Nanobody binding to a Zophobas morio homeobox domain-containing protein

The nanobody covered a mostly helical surface, together with an adjoining loop, on a homeobox domain-containing protein from Zophobas morio. Aliphatic, polar and charged side chains lay side by side across this patch.

Target sequence: MWSTPERQTARRVLGNFIKNHTAPSEEECRNILLQEPCLKNRTPLQLKAWAYNQIKNVYYRKGPQQRKRWTTPEKAIVRNVFSNYINQKTYPSSEECRRVLELNPELQGRTVPQIKSFLQHAATKH

Starting nanobody: DVQLQESGGGLVQAGGSLRLSCAASGSVLSFNQMGWWRQAPGKEREFVARIINGYMISLADSVKGRFTISIDSAENTLALQMNRLKPEDTAVYYCFAFRGDTYWGQGTQVTVSS

Predicted complex (target, then binder):
């Protein structure tokens, strides 16, 4: 298991990757491990997996068994608040999506890319 | 430019009622979403209620059964009916409206005395 110093170090060095939704490459992980004695017993794949799990937890806000499946309330909110975009076959900006996420607690744990992907599928279906 | 103005705040005893109104410079039906957030002294803003497309309503658990949100198209206002008020409902209440961007009112003080 990851020790407390290991977790603290990983959080520090991977913070920007987690914040930006970007998994580090294997090469990036290798360079991080070379510079961090606390992580000397870890492999690049272990660090990459740890980062991926942190990214998943931040953006999906779920436990190990929870799905990213859209619930009926979530679908209803996004469909209705962006209905003009769906009807006109256009897309809201990232900032518009972010504001909707901020205004609707039911969407806690959703991300801008998830909203855009949902709207893309809604626009292609009838 | 969208302007929102809240009214109807004030001092009320616990168990009482208040009705807040939010007037908009454009049609309230033109917004994709409108609603209310509140901020008590020393606390972060807290969701209260929202209405999407004039009909799809959600309320915070702490106010369900006591508060009602509605649009009055005749008066061109968003309303928040607050019944059975409690001291913990004391806050500045902010109206918001979303259409491409989010617009906020200046807030109205609600004070519930015990």
């Amino acid at each position: 298991m990851w020790s407390t110093p290991e977790r603290q170090t990983a959080r520090r060095v991977l913070g920007n990757f987690i914040k930006n939704h970007t998994a580090p490459s294997e090469e990036e992980c290798r360079n991080i491990l070379l510079q961090e004695p606390c992580l000397k017993n870890r492999t690049p794949l272990q660090l990459k997996a740890w980062a991926y799990n942190q990214i998943k937890n931040v953006y999906y806000r779920k436990g190990p068994q929870q799905r990213k499946r859209w619930t009926t309330p979530e679908k209803a909110i996004v469909r209705n608040v962006f209905s003009n975009y769906i009807n006109q076959k256009t897309y809201p900006s990232s900032e518009e999506c972010r504001r909707v996420l901020e205004l609707n607690p039911e969407l806690q744990g959703r991300t801008v890319p998830q909203i855009k992907s949902f709207l893309q599928h809604a626009a292609t279906k009838h | 430019d969208v302007q929102l103005q809240e009214s109807g705040g004030g001092l009320v005893q616990a168990g009482g009622s208040l009705r807040l109104s939010c007037a908009a410079s454009g049609s309230v039906l033109s917004f994709n979403q409108m609603g209310w957030w509140r901020q008590a002294p020393g606390k972060e803003r807290e969701f209260v209620a929202r209405i999407i497309n004039g009909y799809m309503i959600s309320l915070a658990d702490s106010v369900k059964g006591r508060f009602t949100i509605s649009i009055d198209s005749a008066e061109n206002t968003l309303a928040l009916q607050m019944n059975r008020l409690k001291p913990e409902d004391t806050a500045v209440y902010y109206c918001f409206a979303f259409r491409g961007d989010t617009y906020w009112g200046q807030g109205t003080q609600v004070t519930v005395s015990s």

All structures and outcomes here were computed, and none was confirmed by experiment. Numbering runs sequentially along each chain and follows no antibody scheme.

At the start, the binder's CDR2 lay along target Ala76, Ile77, Asn80 and Val81 and reached target Asn104 and Glu106 in the loop. CDR1 met target Val81 and Asn104, while CDR3 covered target Glu96, Arg99, Val100 and Leu103. All mutations were in the binder. Each step was compared with the reference, meaning the best design up to that point.

1. Phe98Leu with Gly100Leu was expected to hurt, and the starting design remained the reference. The ring of binder Phe98 in CDR3 had spanned target Val81, Phe82, Glu96, Arg99, Val100 and Leu103, whereas leucine reached only Arg99 and Leu103. Binder Leu100 added a backbone hydrogen bond to target Arg99, but binder Asn32 lost its bond to the backbone of target Val81. Reduced coverage was a likely cause, though neither mutation was tested alone.

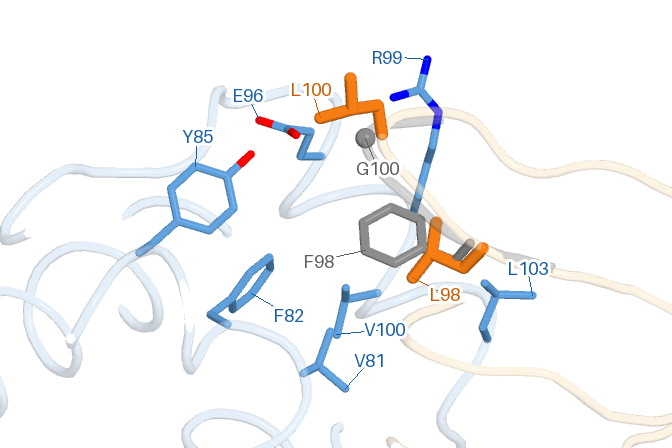
Phe98Leu and Gly100Leu near target Val81, Arg99 and Leu103, with old side chains gray, new ones orange and target residues blue. The close-ups each come from a single predicted structure, whose polar contacts are dashed; the description keeps to bonds found in a majority of the models.

2. Met56Leu and Asp101Ile together were expected to make little difference and were not kept. In CDR2, leucine still rested on target Ala76 and Asn80 but no longer on Ile77. In CDR3, isoleucine gave up the aspartate's salt bridge to target Arg99 and found no lasting partner. Apparently neither lost contact was essential.

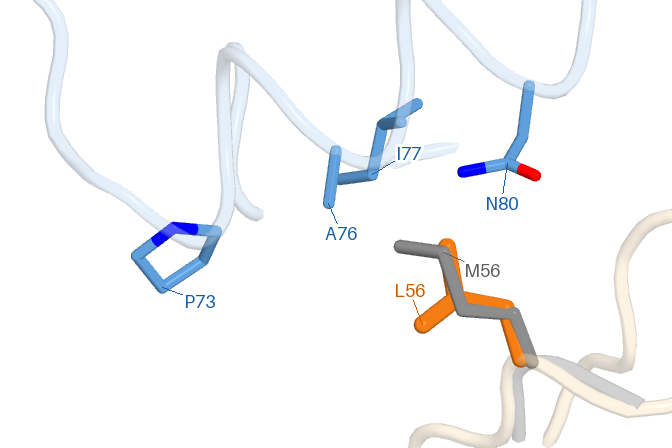
Met56Leu beside target Ala76, Ile77 and Asn80.

3. Gln33Met plus Tyr55His was expected to hurt, so the reference stood. Methionine in CDR1 traded a hydrogen bond with target Asn104 for contact with target Leu103. The shorter histidine in CDR2 only grazed target Asn80, to which tyrosine had been hydrogen-bonded. Binder Asn32 also lost its bond to target Val81, and binder Phe98 its contact with target Glu96. Either mutation could have been responsible.

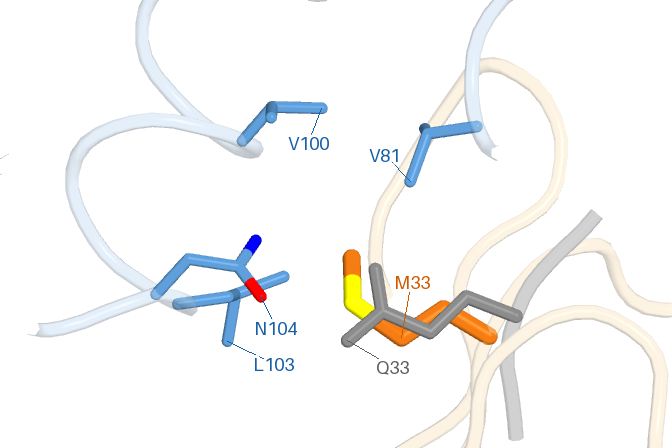
Gln33Met among target Val81, Val100, Leu103 and Asn104.

4. Asn53Arg, Phe96Met and Gly100Gln were jointly expected to help, and all three entered the reference. Binder Asn53 in CDR2 had bonded to the backbone of target Asn80. Arginine, longer and richer in hydrogen-bond donors, kept that link and added bonds to the target's Val81 backbone, Ser83 and Asn84. In CDR3, Met96 took over the contact with target Leu103, and Gln100 settled against target Glu96, which glycine had hardly reached. The arginine's network was a plausible contributor, but its share was not isolated.

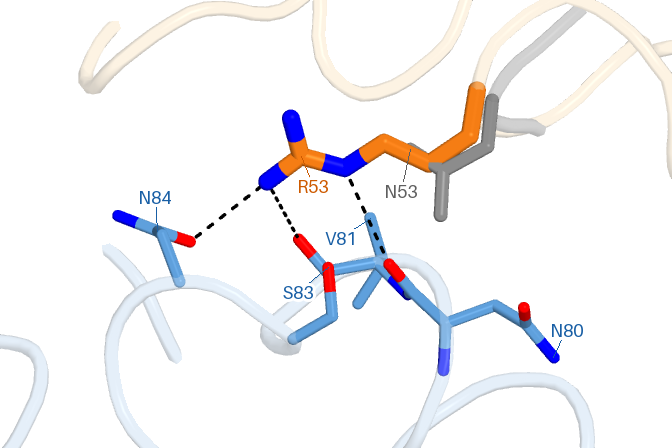
Asn53Arg with target Asn80, Val81, Ser83 and Asn84.

5. On its own, Asn32Val was expected to help, and it was carried forward. This CDR1 position exchanged a hydrogen bond to the backbone of target Val81 for nonpolar contact with the same residue. Binder Gln100 gained a backbone hydrogen bond to target Arg99, while binder Arg53 let go of target Asn84 and binder Phe98 of target Val81. A small hydrophobic neighbor probably suited the target valine better than an amide, which is costly to remove from water.

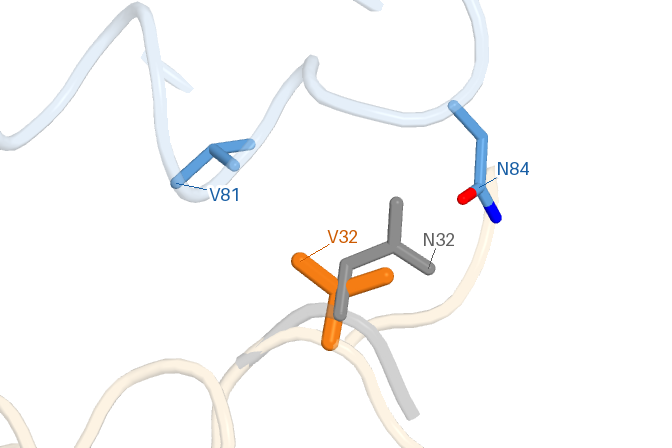
Asn32Val next to target Val81 and Asn84.

6. Ser58Phe was expected neither to help nor to hurt, leaving the reference unchanged. The CDR2 serine had hydrogen-bonded to target Glu106, and the ring instead lay against both Glu106 and Ile77. Binder Arg50 and Met56 lost touch with target Ile77, although Arg50 gained packing on target Asn104. Binder Gln33 swapped a bond to the backbone of target Leu103 for contact with target Val81. Gains and losses seemed to cancel.

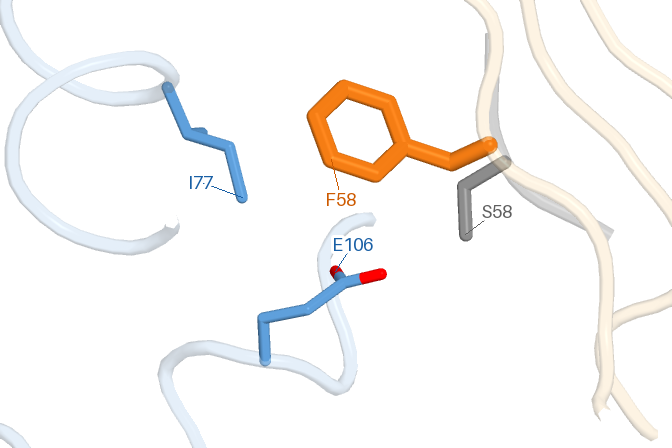
Ser58Phe beside target Ile77 and Glu106.

7. The combination of Ser30Gly, Ser58Phe and Thr102Asp was expected to be roughly neutral and was set aside. Binder position 30 had no stable contact either way, and Phe58 repeated the rearrangement of step 6. Binder Asp102 in CDR3 preserved the threonine's contact with target Leu103 and added a salt bridge to target Arg99, while framework Trp104 regained contact with Leu103. Even this complementary charge pair brought the set no clear advantage.

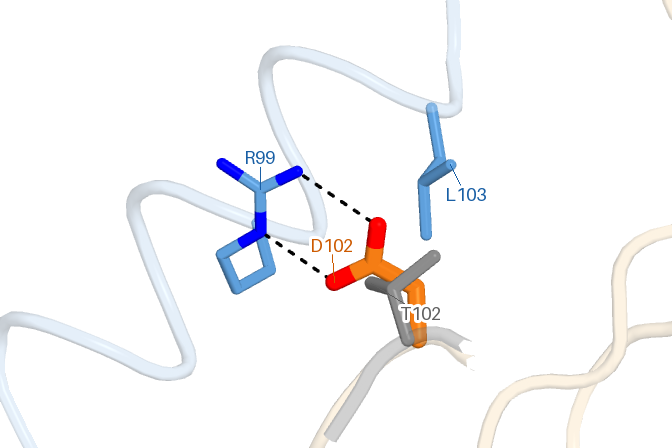
Thr102Asp with target Arg99 and Leu103.

8. Gln33Asp, Arg53Leu and Tyr55Arg were expected to hurt severely and were discarded. The variant could not be placed reliably on the target, so its contacts were unknown. In the reference, binder Gln33 had bonded to target Leu103 and Asn104, binder Arg53 to target Asn80, Val81 and Ser83, and binder Tyr55 to target Asn80. Leucine has no side-chain donors, and each mutation altered charge, so this polar network may have come apart.

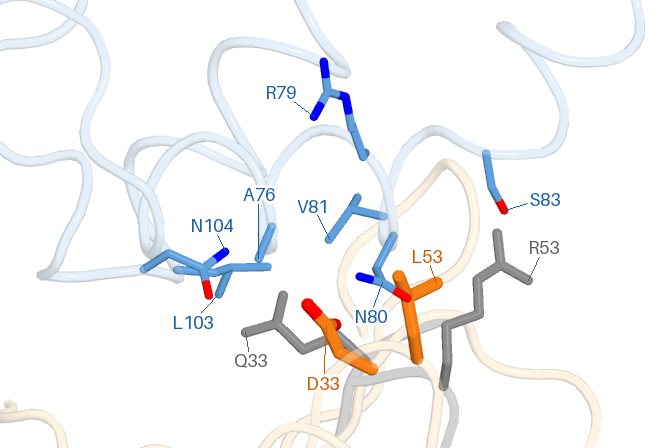
Arg53Leu and Gln33Asp, overlaid on the reference pose, near target Asn80, Val81, Ser83 and Asn104.

9. Gly54Asn, Ser58Phe, Arg99Asp and Thr102Asp were expected to help as a set, which became the new reference. As in step 7, binder Phe58 covered target Ile77 and Glu106, and binder Asp102 paired with target Arg99. The binder's own positions 54 and 99 made no persistent contact before or after, so the contacts did not explain why the two steps differed. Reversing a positive charge in CDR3 might have eased its approach to the target arginine, but this was not tested separately.

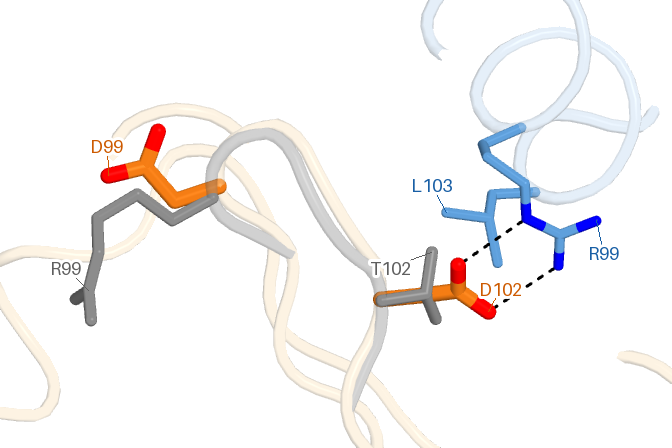
Thr102Asp and Arg99Asp near target Arg99 and Leu103, with the old binder overlaid on the new pose.

10. Met56Lys with Met96Ala was expected to hurt badly, and both methionines stayed. No dependable binding geometry emerged. Binder Met56 had rested on target Ala76 and Asn80, and binder Met96 on target Leu103. Lysine would bring a charge to the first site and alanine would leave a gap at the second, either of which might have unsettled the interface.

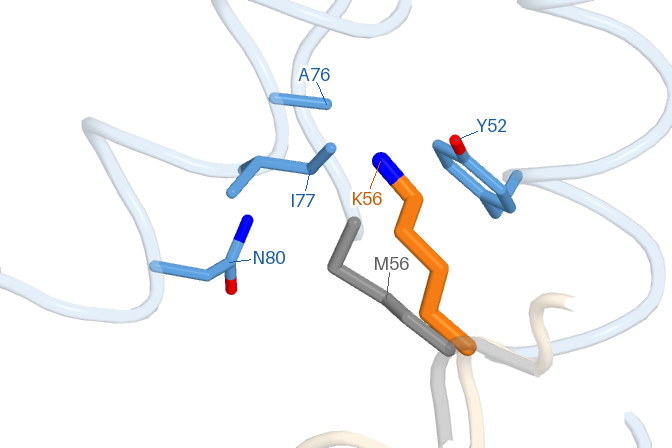
Met56Lys, superimposed on the reference pose, beside target Ala76, Ile77 and Asn80.

11. Together, Val32His, Arg50Lys and Phe98Arg were expected to hurt greatly, and none was retained. The modelled complex was too uncertain to show new contacts. The mutations put polar or charged groups where binder Val32 had met target Val81 and binder Phe98 had covered target Glu96, Val100 and Leu103. Lysine conserved the charge of binder Arg50 but lacked the guanidinium group suited to bridging target Asn104 and Glu106. Any of these changes could have contributed.

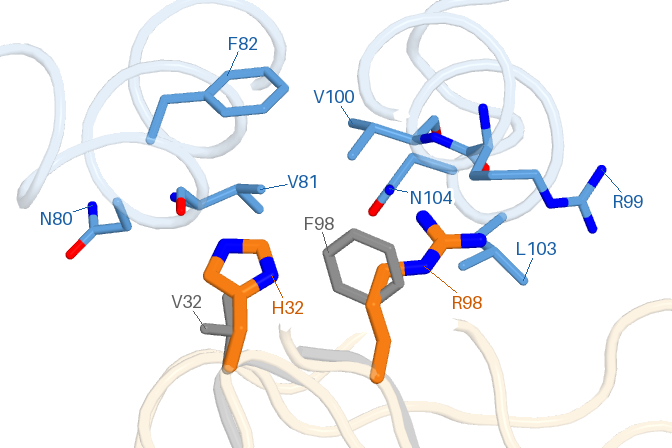
Phe98Arg and Val32His, placed on the reference pose, with target Val81, Arg99, Val100 and Leu103.

12. Arg50Phe, Tyr55Ile and Phe58Tyr, all in CDR2, were expected to hurt sharply, and the reference was kept. The variant's position on the target was unresolved. Phenylalanine could supply neither the arginine's salt bridge to target Glu106 nor its hydrogen bond to target Asn104, and isoleucine could not replace the tyrosine's bond to target Asn80. These seemed likelier causes than an extra hydroxyl on the ring beside target Ile77 and Glu106, though the effects were not separated.

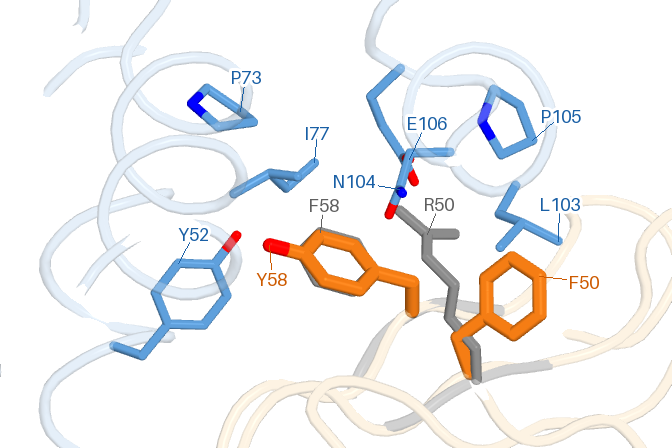
Arg50Phe and Phe58Tyr, overlaid on the reference pose, near target Ile77, Asn104 and Glu106.

13. Gln33Ile paired with Asp101Arg was expected to help, and both were adopted. Isoleucine stayed against target Val81 while giving up the glutamine's hydrogen bond to target Asn104. Binder position 101 had no regular partner before or after, and binder Asp102 slipped off target Leu103. No new contact accounted for the gain. A more hydrophobic cover for target Val81 was one possible reason, consistent with step 3, where methionine had gone to target Leu103 instead, but an indirect effect of binder Arg101 could not be excluded.

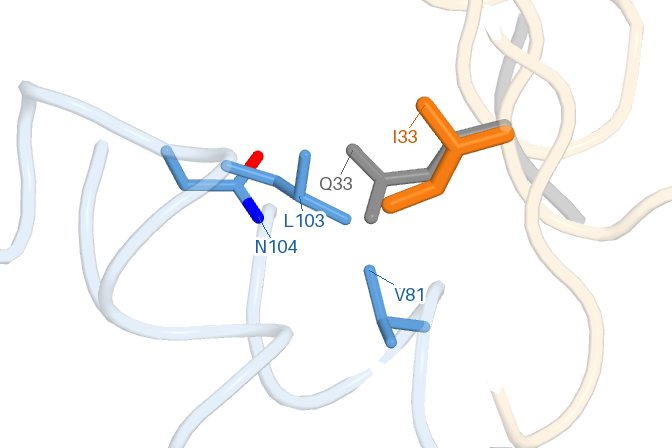
Gln33Ile among target Val81, Leu103 and Asn104.

14. Ile52Val, Met96Ile, Gln100Tyr and Asp102Trp were expected to hurt heavily and were dropped. Binder Ile52 had nestled against target Ile77, Asn80 and Val81, but the shorter valine only skimmed the surface, and binder Ile96 scarcely reached target Leu103. Binder Tyr100 spread over target Phe82, Tyr85 and Glu96 and formed hydrogen bonds with target Val81 and Arg99. Binder Trp102 leaned on target Arg99 and Glu102 at the cost of the salt bridge. Binder Ile33 shifted from target Val81 to Leu103, from which framework Trp104 withdrew. The new aromatic contacts apparently could not make up for the disturbed fit.

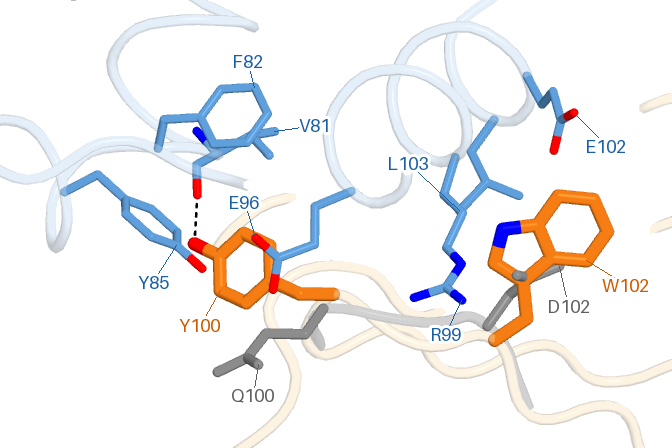
Gln100Tyr and Asp102Trp near target Phe82, Tyr85, Arg99 and Glu102, with the old binder superimposed on the new pose.

15. Arg50Asn with Met56Thr was expected to hurt a great deal, so neither was taken up. The prediction gave no trustworthy placement. Asparagine, short and neutral, could not reproduce the salt bridge to target Glu106, and threonine offered less reach toward target Ala76 and Asn80. Every variant lacking binder Arg50 had fared very poorly, which suggested an anchoring role, although each carried other mutations too.

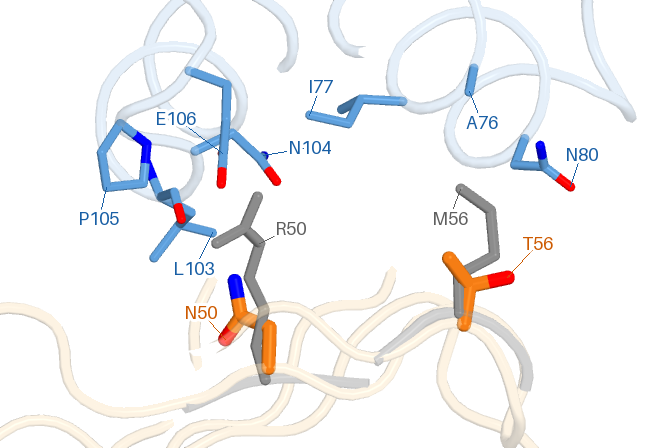
Arg50Asn and Met56Thr, placed on the reference pose, with target Ala76, Asn80, Asn104 and Glu106.

16. Phe98Gly alone was expected to hurt severely, and phenylalanine was retained. Removing the side chain that covered target Glu96, Val100 and Leu103 left no convincing bound arrangement. Here the effect belonged to one position, probably through lost hydrophobic burial and perhaps through a more flexible CDR3.

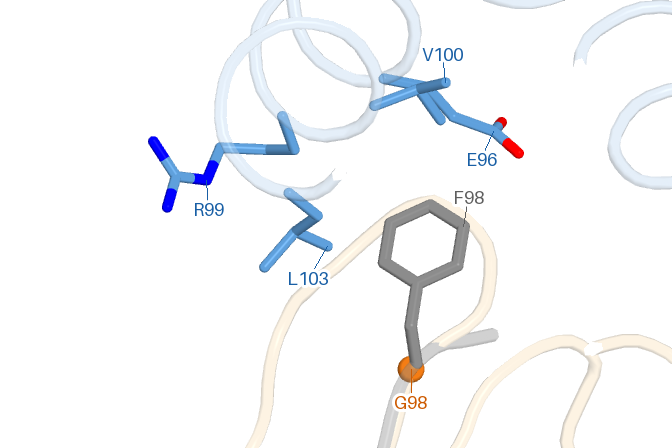
Phe98Gly, overlaid on the reference pose, beside target Glu96, Arg99, Val100 and Leu103.

17. Phe98Tyr was expected to have little effect, and the reference did not change. Tyrosine still covered target Val100 and Leu103, though no longer Glu96. Alongside the leucine, arginine and glycine variants, this suggested that an aromatic ring over the nonpolar patch was the feature that mattered.

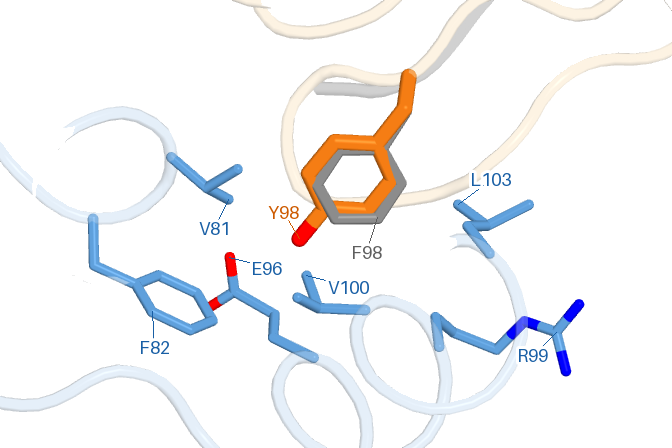
Phe98Tyr near target Glu96, Val100 and Leu103.

The best design overall came from step 13 and was predicted to be far better than the starting nanobody. It carried Asn32Val, Gln33Ile, Asn53Arg, Gly54Asn, Ser58Phe, Phe96Met, Arg99Asp, Gly100Gln, Asp101Arg and Thr102Asp.

Final nanobody: DVQLQESGGGLVQAGGSLRLSCAASGSVLSFVIMGWWRQAPGKEREFVARIIRNYMIFLADSVKGRFTISIDSAENTLALQMNRLKPEDTAVYYCMAFDQRDYWGQGTQVTVSS

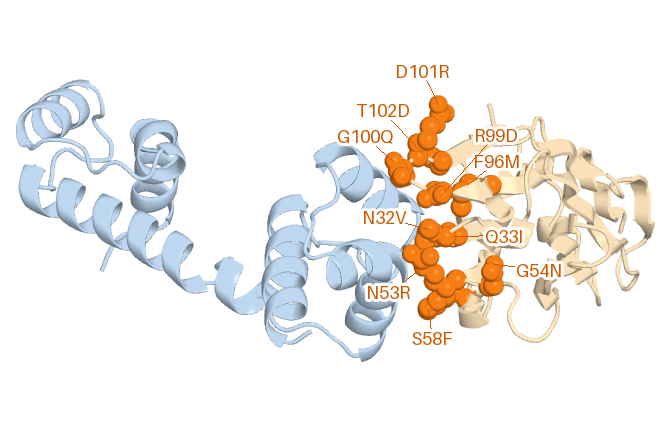
The whole final complex, with the target pale blue, the binder pale orange and side chains that differ from the start as orange spheres.

The predictions favored a binder that covered target Val81, Val100 and Leu103 with well-fitted nonpolar side chains. Single mutations gave the clearest support for an aromatic ring at binder position 98 and valine at 32. Combined mutations pointed to isoleucine at 33 and 52 against target Val81, and to methionine at 96, which joined framework Trp37 and Trp104 around target Leu103.

Around that center, the favored designs used long polar side chains: binder Arg50 for target Asn104 and Glu106, binder Arg53 for target Ser83 and the backbone of Asn80 and Val81, and binder Tyr55 for target Asn80. Binder Phe58 and the salt bridge from binder Asp102 to target Arg99 fitted in without showing a benefit of their own, and position 56 appeared to tolerate leucine. The predictions argued against removing the ring at 98 and, less directly, against replacing Arg50, stripping hydrogen-bonding groups from 53 and 55, or shortening 52 and 96, even when bulky residues added contacts elsewhere.